Designing a nanobody against a bacterial HicB family protein

The site on this bacterial HicB family protein posed a problem of mixed chemistry. A binder had to cover hydrophobic side chains on both strands and helices, while finding partners for the charges and exposed backbone groups among them. All structures and binding effects described here were predicted, and none were measured.

The target sequence: MKDRYIFPAIFNYADDGISVSFPDLPGCFTCGSTDEEAVQMAEEAMGLHLYGMERDGDPIPKPTQGDQLASCSFVSW

The starting nanobody: QVQLVESGGGLVQAGGSLRLSCTASGYTSSIYLLAWYRQAPGKERELVAAINKHGMTEYADSVKGRFTISRDNTKNTVSLQMDSLKPEDTAVYYCNALVRLGGGYYAEYFWGQGTQVTVSS

Modelled complex:
């Protein structure tokens, strides 16, 4: 397993919390009630999904780059 | 450690509905995500719908508004309600679980054997 992965994540802020999704990782999404919690949960979700993909021998997608990420934060693992 | 058994597939005419069910057994308390994938002949397997441990859902664009994923934790089941079915929905549908197996982010995917859904025109 690599020592580090970096993927963009979309944080959607709503009255009932913060939802987080990963455009490059289908099925990888989570939430939190604060920015700190949302980042923490996003790192957990990404780590679990990447670990599972490597165990299955699935190729790890390349992170999306460029202007389509204007509203994204980056999460490292 | 986790076994997944699908049911509810079959033959249906276009515009019809089917409900798929998947029952999880074994070490189910650590299931992080439950999902449905599908694979048509000659195509790659694709995510159809997922529901995580927080109850949040995600859908493929091609099924959004037509398919609904739901989870019943008391029965350890995940269901996929498929409405307004189209011939292009014809595929083998697989139940999938992402299971946390230990401390840190140690995890593994488990897959069902699949159930055939055929939509005739």
């Amino acid at each position: 397993m690599k020592d580090r992965y970096i993927f963009p994540a979309i944080f959607n802020y709503a009255d009932d919390g913060i939802s987080v999704s990963f455009p490059d990782l289908p099925g990888c999404f989570t939430c939190g009630s604060t920015d700190e919690e949302a980042v923490q949960m996003a790192e957990e979700a990404m780590g679990l999904h990447l670990y599972g993909m490597e165990r299955d021998g699935d190729p790890i997608p390349k992170p999306t780059q460029g202007d389509q990420l204007a509203s994204c934060s980056f999460v490292s693992w | 450690q986790v076994q997944l058994v699908e049911s509810g597939g079959g033959l249906v005419q276009a515009g019809g509905s089917l409900r798929l069910s998947c029952t999880a057994s074994g070490y189910t308390s650590s299931i992080y995500l439950l999902a449905w994938y599908r694979q048509a002949p000659g195509k790659e397997r694709e995510l159809v719908a997922a529901i995580n441990k927080h109850g949040m859902t995600e859908y493929a664009d091609s099924v959004k508004g037509r398919f609904t994923i739901s989870r019943d934790n008391t029965k350890n089941t995940v269901s996929l309600q498929m409405d307004s079915l189209k011939p292009e929905d014809t595929a083998v549908y697989y139940c999938n679980a992402l299971v946390r197996l230990g401390g840190g982010y140690y995890a593994e995917y488990f897959w069902g054997q699949g159930t055939q859904v055929t939509v005739s025109s």

Numbering runs sequentially along each chain, with no antibody scheme. At the start, the binder's CDR2 lay against the target's strand residues Phe29 to Cys31, while CDR3 followed the helical surface from Glu44 to Asp56. Each round was compared with the parent sequence, meaning the best design up to that point.

Round 1. Carrying T57V/Y105N, the binder was predicted to bind about as well as the parent sequence, which stayed. In CDR3, Asn105 kept the tyrosine's contacts with target Gly47 and Trp77 but lost Glu44 and Leu48. Binder position 57 only grazed target Phe29 either way. The large ring at 105 seemed dispensable in this setting.

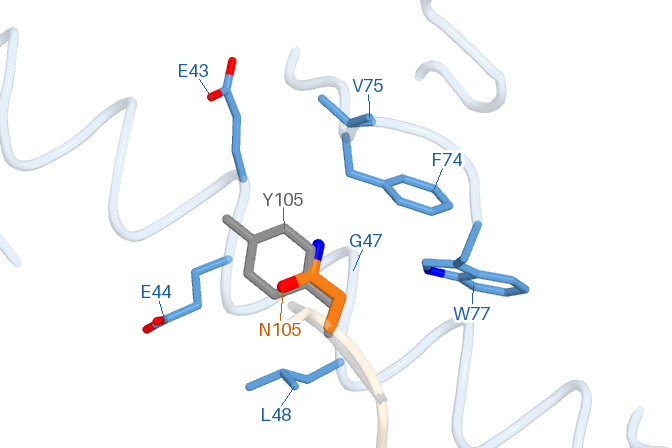
Y105N near target Glu44, Gly47, Leu48 and Trp77, with the old side chain gray, the new one orange and target residues blue. Each close-up shows one of several predicted models, with close polar atoms joined by dashes; the description keeps to bonds found in a majority of the models.

Round 2. Next came E58Q/A107G, which was predicted to bind more strongly and became the parent sequence. In CDR2, Gln58 kept the glutamate's hydrogen bond to the target's Gly27 backbone, without the charge. In CDR3, Ala107 had rested on target Leu48, whereas Gly107 made a backbone-to-backbone hydrogen bond with target Gly52. Losing the methyl group may have let the loop settle closer, though neither edit was tested alone.

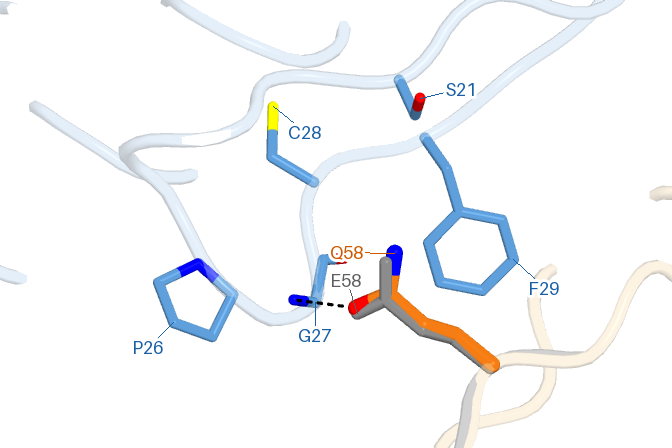
E58Q beside target Pro26, Gly27, Cys28 and Phe29.

Round 3. From what the model said, G107Q likely diminished binding greatly, and it was dropped. No reliable complex emerged. The binder's glycine had brought its backbone right up to target Gly52, and a long side chain probably could not fit that close approach.

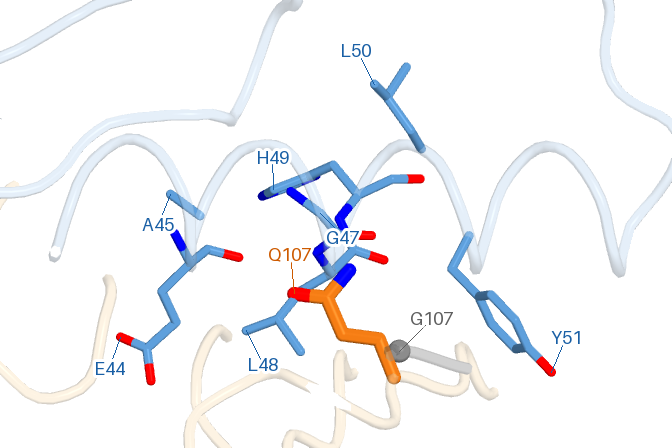
G107Q, laid onto the earlier design's pose, near target Gly47, Leu48, His49 and Tyr51.

Round 4. The binder bearing M56Q/L98Y/Y109F was predicted to stick far worse than the parent sequence and was set aside. The model could not place it with confidence. Binder Met56 had covered target Phe29 to Cys31, Leu98 had touched target Leu48 and His49, and Tyr109 had hydrogen-bonded to that histidine. With all three altered, the cause was unresolved.

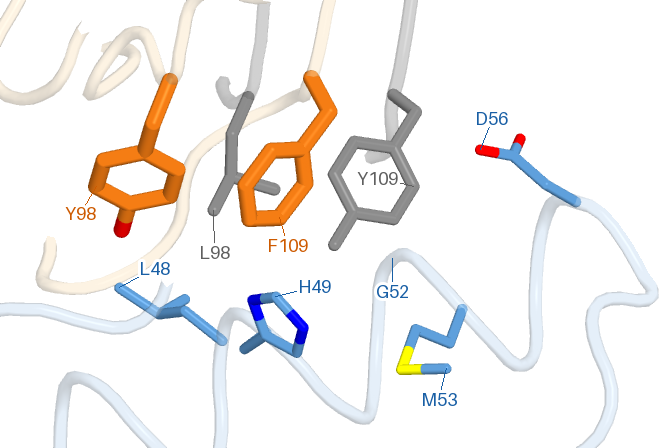
Y109F and L98Y with target Leu48, His49, Gly52, Met53 and Asp56.

Round 5. With Y32H/L33I/L98D, predicted binding was severely impaired, so the parent sequence stood. No dependable pose was found. Binder Tyr32, in CDR1, and Leu98, in CDR3, had both packed against target Leu48, while binder Leu33 met target Phe29. Placing polar residues, especially a charged aspartate, against that leucine was plausibly costly.

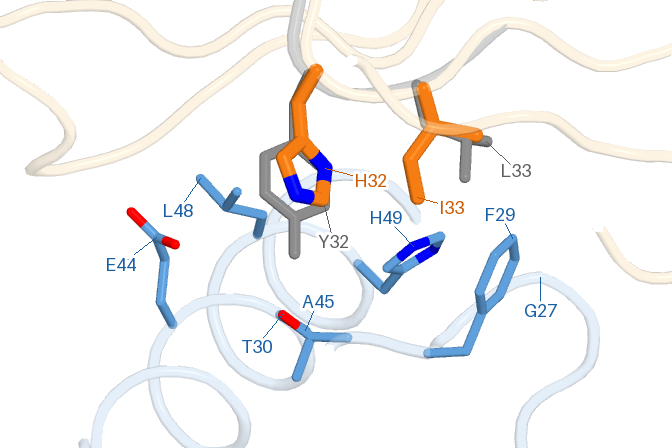
Y32H and L33I, laid onto the earlier design's pose, near target Phe29, Ala45 and Leu48.

Round 6. L33H/Y106L was evaluated, predicted to bind far more weakly, and discarded. Binder His33 left target Phe29 and hydrogen-bonded to the target's Gly27 backbone. In CDR3, Leu106 kept the tyrosine's contacts with target Tyr51 and Trp77. These modest shifts did not explain so large a drop.

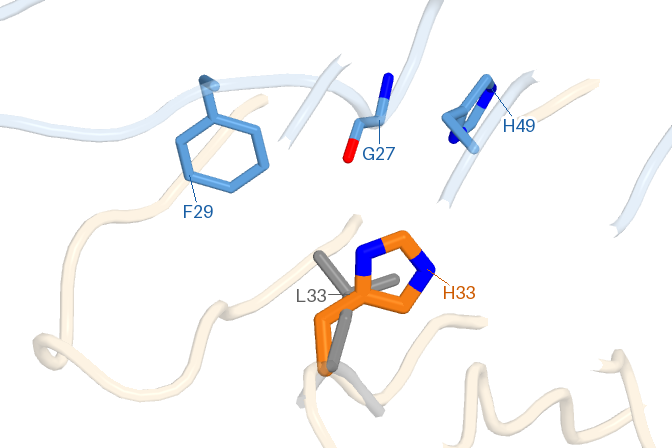
L33H near target Gly27, Phe29 and His49.

Round 7. According to the model, Y32W/L98I/Y106F likely weakened binding sharply, and it was not kept. Its placement was uncertain. A larger ring at binder position 32 or earlier branching at 98 may have spoiled the fit around target Leu48, although removing the hydroxyl at binder position 106, near target Tyr51, could also have mattered.

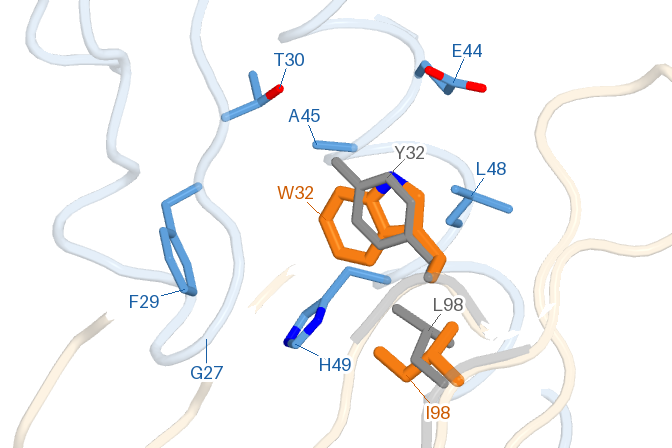
Y32W and L98I with target Thr30, Ala45, Leu48 and His49.

Round 8. The binder bearing Y109F alone was expected to stick better, and it became the parent sequence. In CDR3, Phe109 traded the hydrogen bond to target His49 for packing against it, and stayed on target Gly52, Met53 and Asp56. This patch apparently suited a plain aromatic ring. The result also pointed to M56Q, L98Y or their combination as the trouble in round 4.

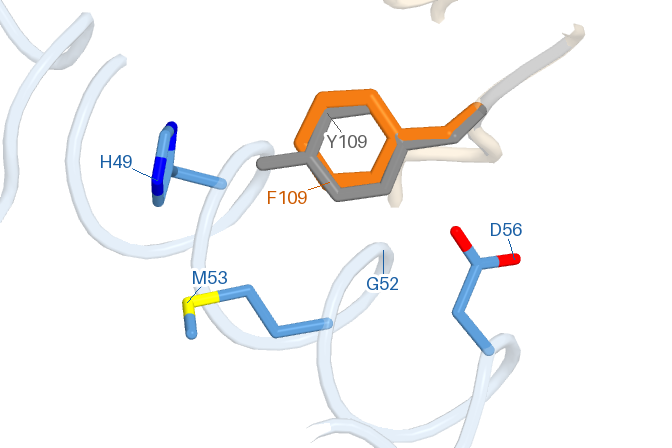
Y109F against target His49, Gly52, Met53 and Asp56.

Round 9. Carrying Y32F/N52R/Y106H, the binder was heavily impaired in predicted binding and went no further. No credible pose remained. In CDR2, Asn52 had hydrogen-bonded to the backbone of target Phe29, a short-range job for which arginine was probably too long. The simultaneous loss of both binder tyrosines left that explanation tentative.

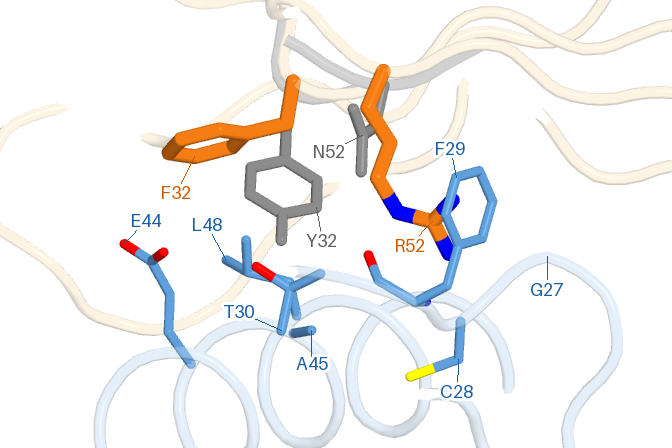
Y32F and N52R, laid onto the earlier design's pose, near target Phe29, Thr30 and Leu48.

Round 10. Then came Y105N/G107P, which was predicted to bind much more weakly and was rejected. Binder Asn105 made no stable contact. Binder Pro107 touched target Leu48 but lacked the glycine's bond to target Gly52, and binder Arg100 lost its salt bridge to target Glu44. Y105N had been tolerated in an earlier background, so suspicion fell on proline, which has no backbone NH and restricts a loop's shape.

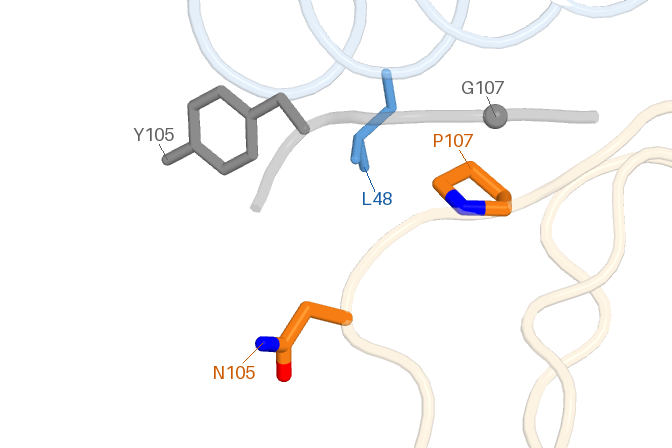
Y105N and G107P near target Leu48, with the old binder laid onto the new pose.

Round 11. From what the model said, L33T/H54F/T57I likely enhanced binding, and all three edits entered the parent sequence. In CDR2, Phe54 kept the histidine's contact with target Cys31 and also reached Met41, sulfur-bearing residues that suit a nonpolar ring. Binder Thr33 loosened the leucine's contact with target Phe29, Ile57 stayed peripheral, and Tyr32 gained a hydrogen bond to target Thr30. The gain could not be assigned to one edit.

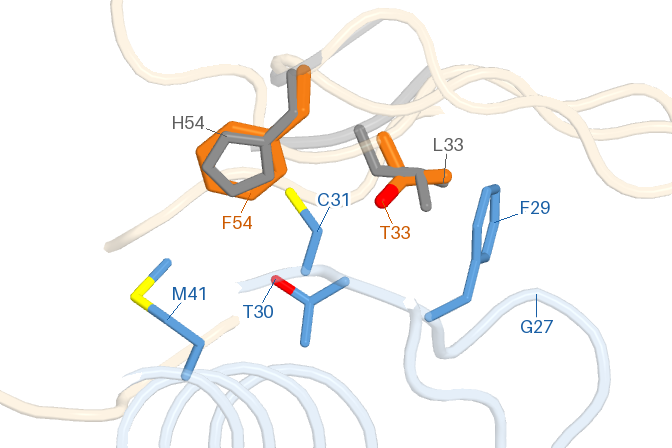
H54F and L33T with target Gly27, Phe29, Cys31 and Met41.

Round 12. The binder bearing G103S was expected to stick about as well as the parent sequence, which was retained. Neither residue at this CDR3 position held a lasting contact with the target, so the added hydroxyl presumably had little to offer.

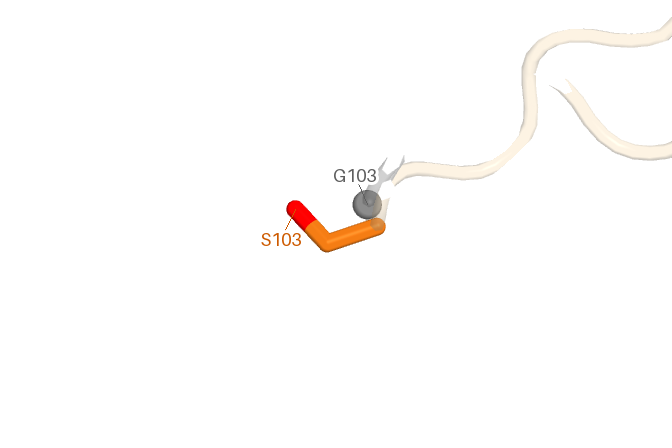
G103S, with no target residue close enough to be drawn.

Round 13. Carrying F54E/R100Y/Y105R, the binder was impaired in predicted binding and was dropped. Binder Glu54 no longer reached target Met41, and Tyr100 could not replace arginine's salt bridge to target Glu44. Binder Arg105 lost the tyrosine's packing on target Glu43 and Glu44 and formed no salt bridge with either. Nearby opposite charges evidently did not guarantee a pairing.

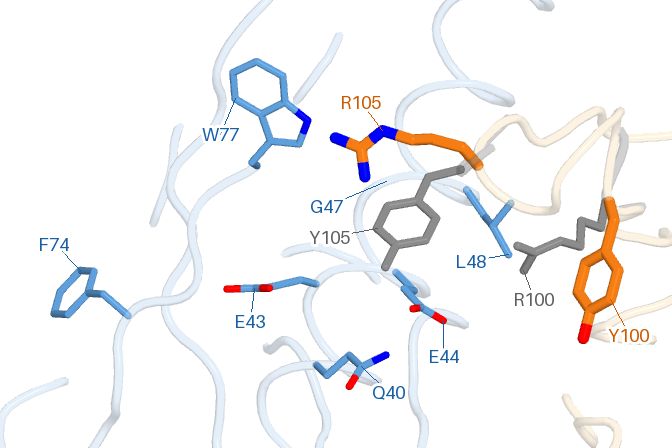
Y105R and R100Y near target Glu43, Glu44, Gly47 and Leu48.

Round 14. R100Y/F109H was evaluated and predicted to bind more weakly, leaving the parent sequence in place. Binder Tyr100 packed on target Glu44 and Leu48, again without the salt bridge. Binder His109 hydrogen-bonded to the target's His49 backbone but lost contact with Asp56. The new bond seemingly did not repay the losses.

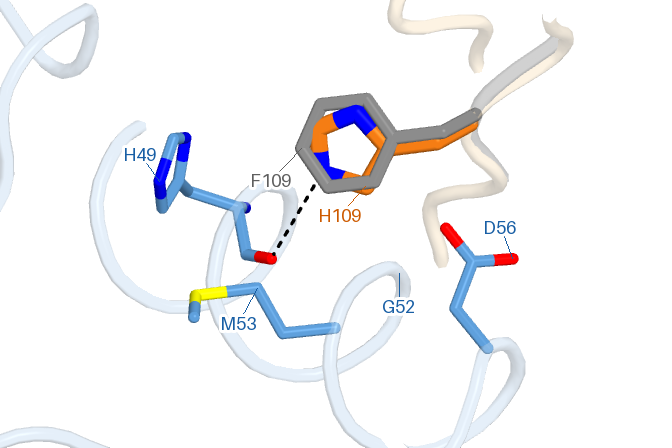
F109H beside target His49, Gly52, Met53 and Asp56.

Round 15. By the model's account, F54L/G107V likely reduced binding steeply, and it was discarded. Binder Leu54 merely brushed target Cys31 and Met41. Binder Val107 packed on target Leu48 and Tyr51 but gave up the backbone bond to Gly52. As in rounds 3 and 10, bulk at this position may have displaced the loop.

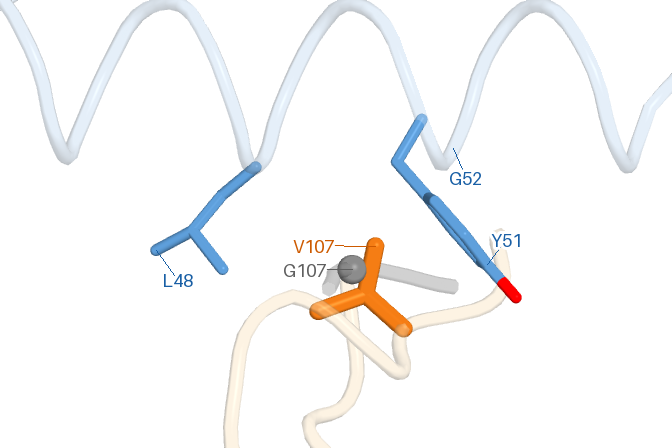
G107V against target Leu48, Tyr51 and Gly52.

Round 16. The binder bearing A50F/L101D/G107L was predicted to stick far worse and was not kept. It had no trustworthy pose. Binder Ala50 had sat against target Phe29, perhaps with no room for a ring, and Leu101 had packed on target Arg55. Given round 3, the long side chain at binder position 107 might have been damaging enough alone.

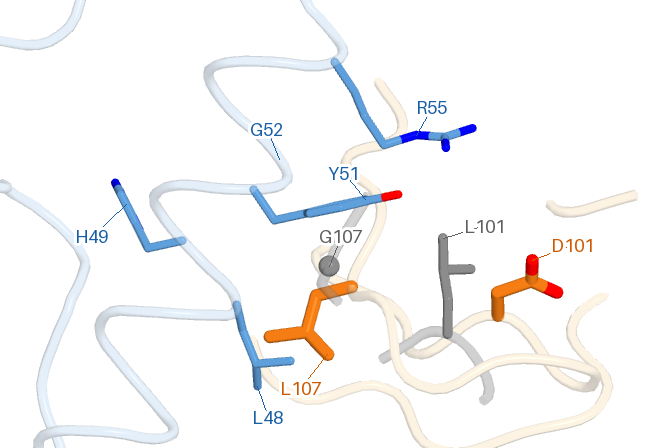
G107L and L101D, laid onto the earlier design's pose, near target Leu48, Gly52 and Arg55.

Round 17. With F54W/I57W/F109V, predicted binding was greatly impaired, and the parent sequence held. Binder Trp54 touched target Thr30 and Cys31 but missed Met41, while Trp57 still only skimmed target Phe29. Binder Val109 lost target His49 and Met53, probably being too short to span the patch that phenylalanine had covered.

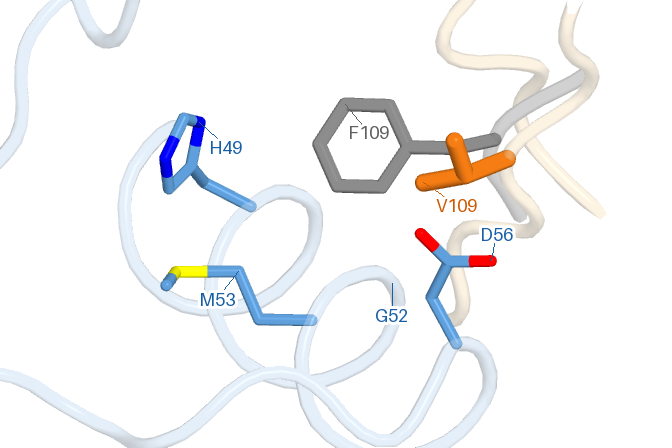
F109V with target His49, Gly52, Met53 and Asp56.

Round 18. M56T was evaluated alone, predicted to bind more weakly, and rejected. The binder's CDR2 methionine had stretched across target Ser19, Phe29, Thr30 and Cys31, whereas threonine reached only Phe29. Length and flexibility appeared to matter on this strand surface.

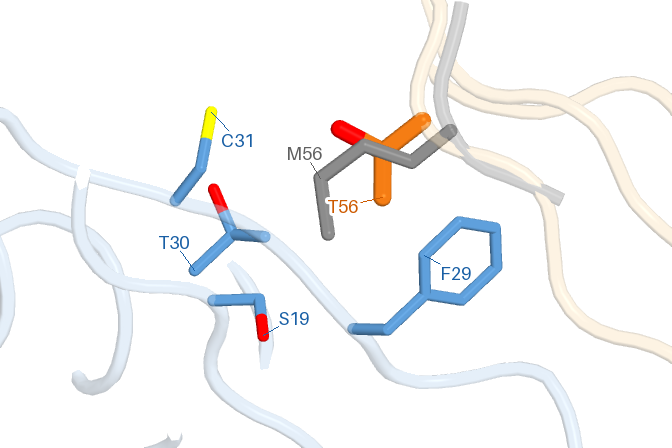
M56T near target Ser19, Phe29, Thr30 and Cys31.

Round 19. From what the model said, F54H/I57T/F109R likely diminished binding, so it was not adopted. Binder His54 hydrogen-bonded to target Thr30 but lost Met41, and Thr57 remained marginal. Binder Arg109 formed salt bridges with target Asp56 and Asp58 but left His49. Such bridges must pay for displacing water, and here they apparently did not offset the other changes.

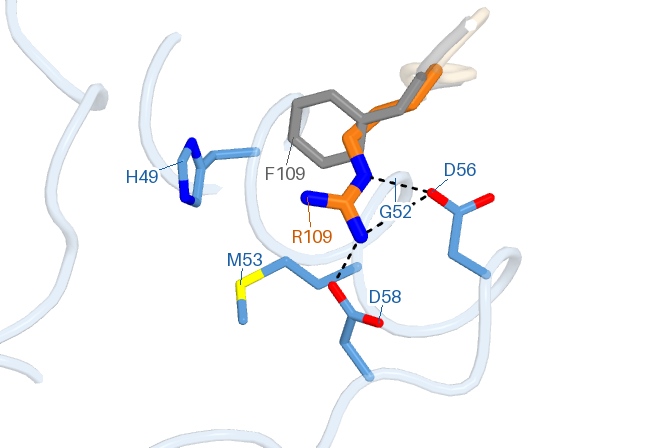
F109R with target His49, Met53, Asp56 and Asp58.

The best design overall came from round 11 and carried L33T/H54F/T57I/E58Q/A107G/Y109F. It was predicted to bind far better than the starting nanobody, with a confidently modelled interface.

The final sequence: QVQLVESGGGLVQAGGSLRLSCTASGYTSSIYTLAWYRQAPGKERELVAAINKFGMIQYADSVKGRFTISRDNTKNTVSLQMDSLKPEDTAVYYCNALVRLGGGYYGEFFWGQGTQVTVSS

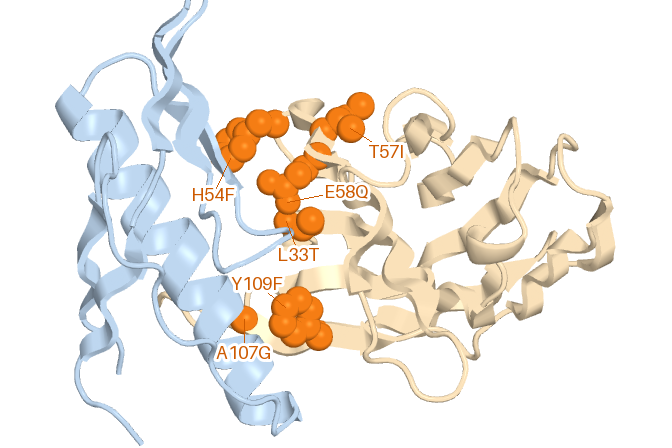
The final complex, with the target pale blue, the binder pale orange and side chains that differ from the start as orange spheres.

On the target's strand surface, the predictions favored a long, flexible methionine at binder position 56 and, less certainly, phenylalanine at 54 reaching target Cys31 and Met41. Binder Asn52 and Gln58 supplied hydrogen bonds to the target backbone. On the helical surface, they favored glycine at binder position 107 for a close approach to target Gly52, and phenylalanine at 109 across target His49 and Met53.

The preferred design also kept binder Tyr32 and Leu98 on target Leu48, although these were only ever edited alongside other positions. Binder Arg100 and Glu108 paired with target Glu44 and Arg55, and framework Arg45 and Trp111 met target Asp58 and Asp56. Binder position 103 tolerated serine.

The predictions argued against anything larger than alanine at binder position 107 and against shortening Met56. More tentatively, they disfavored removing Arg100's charge, disturbing the residues around target Leu48, or trading aromatic packing for extra polar bonds.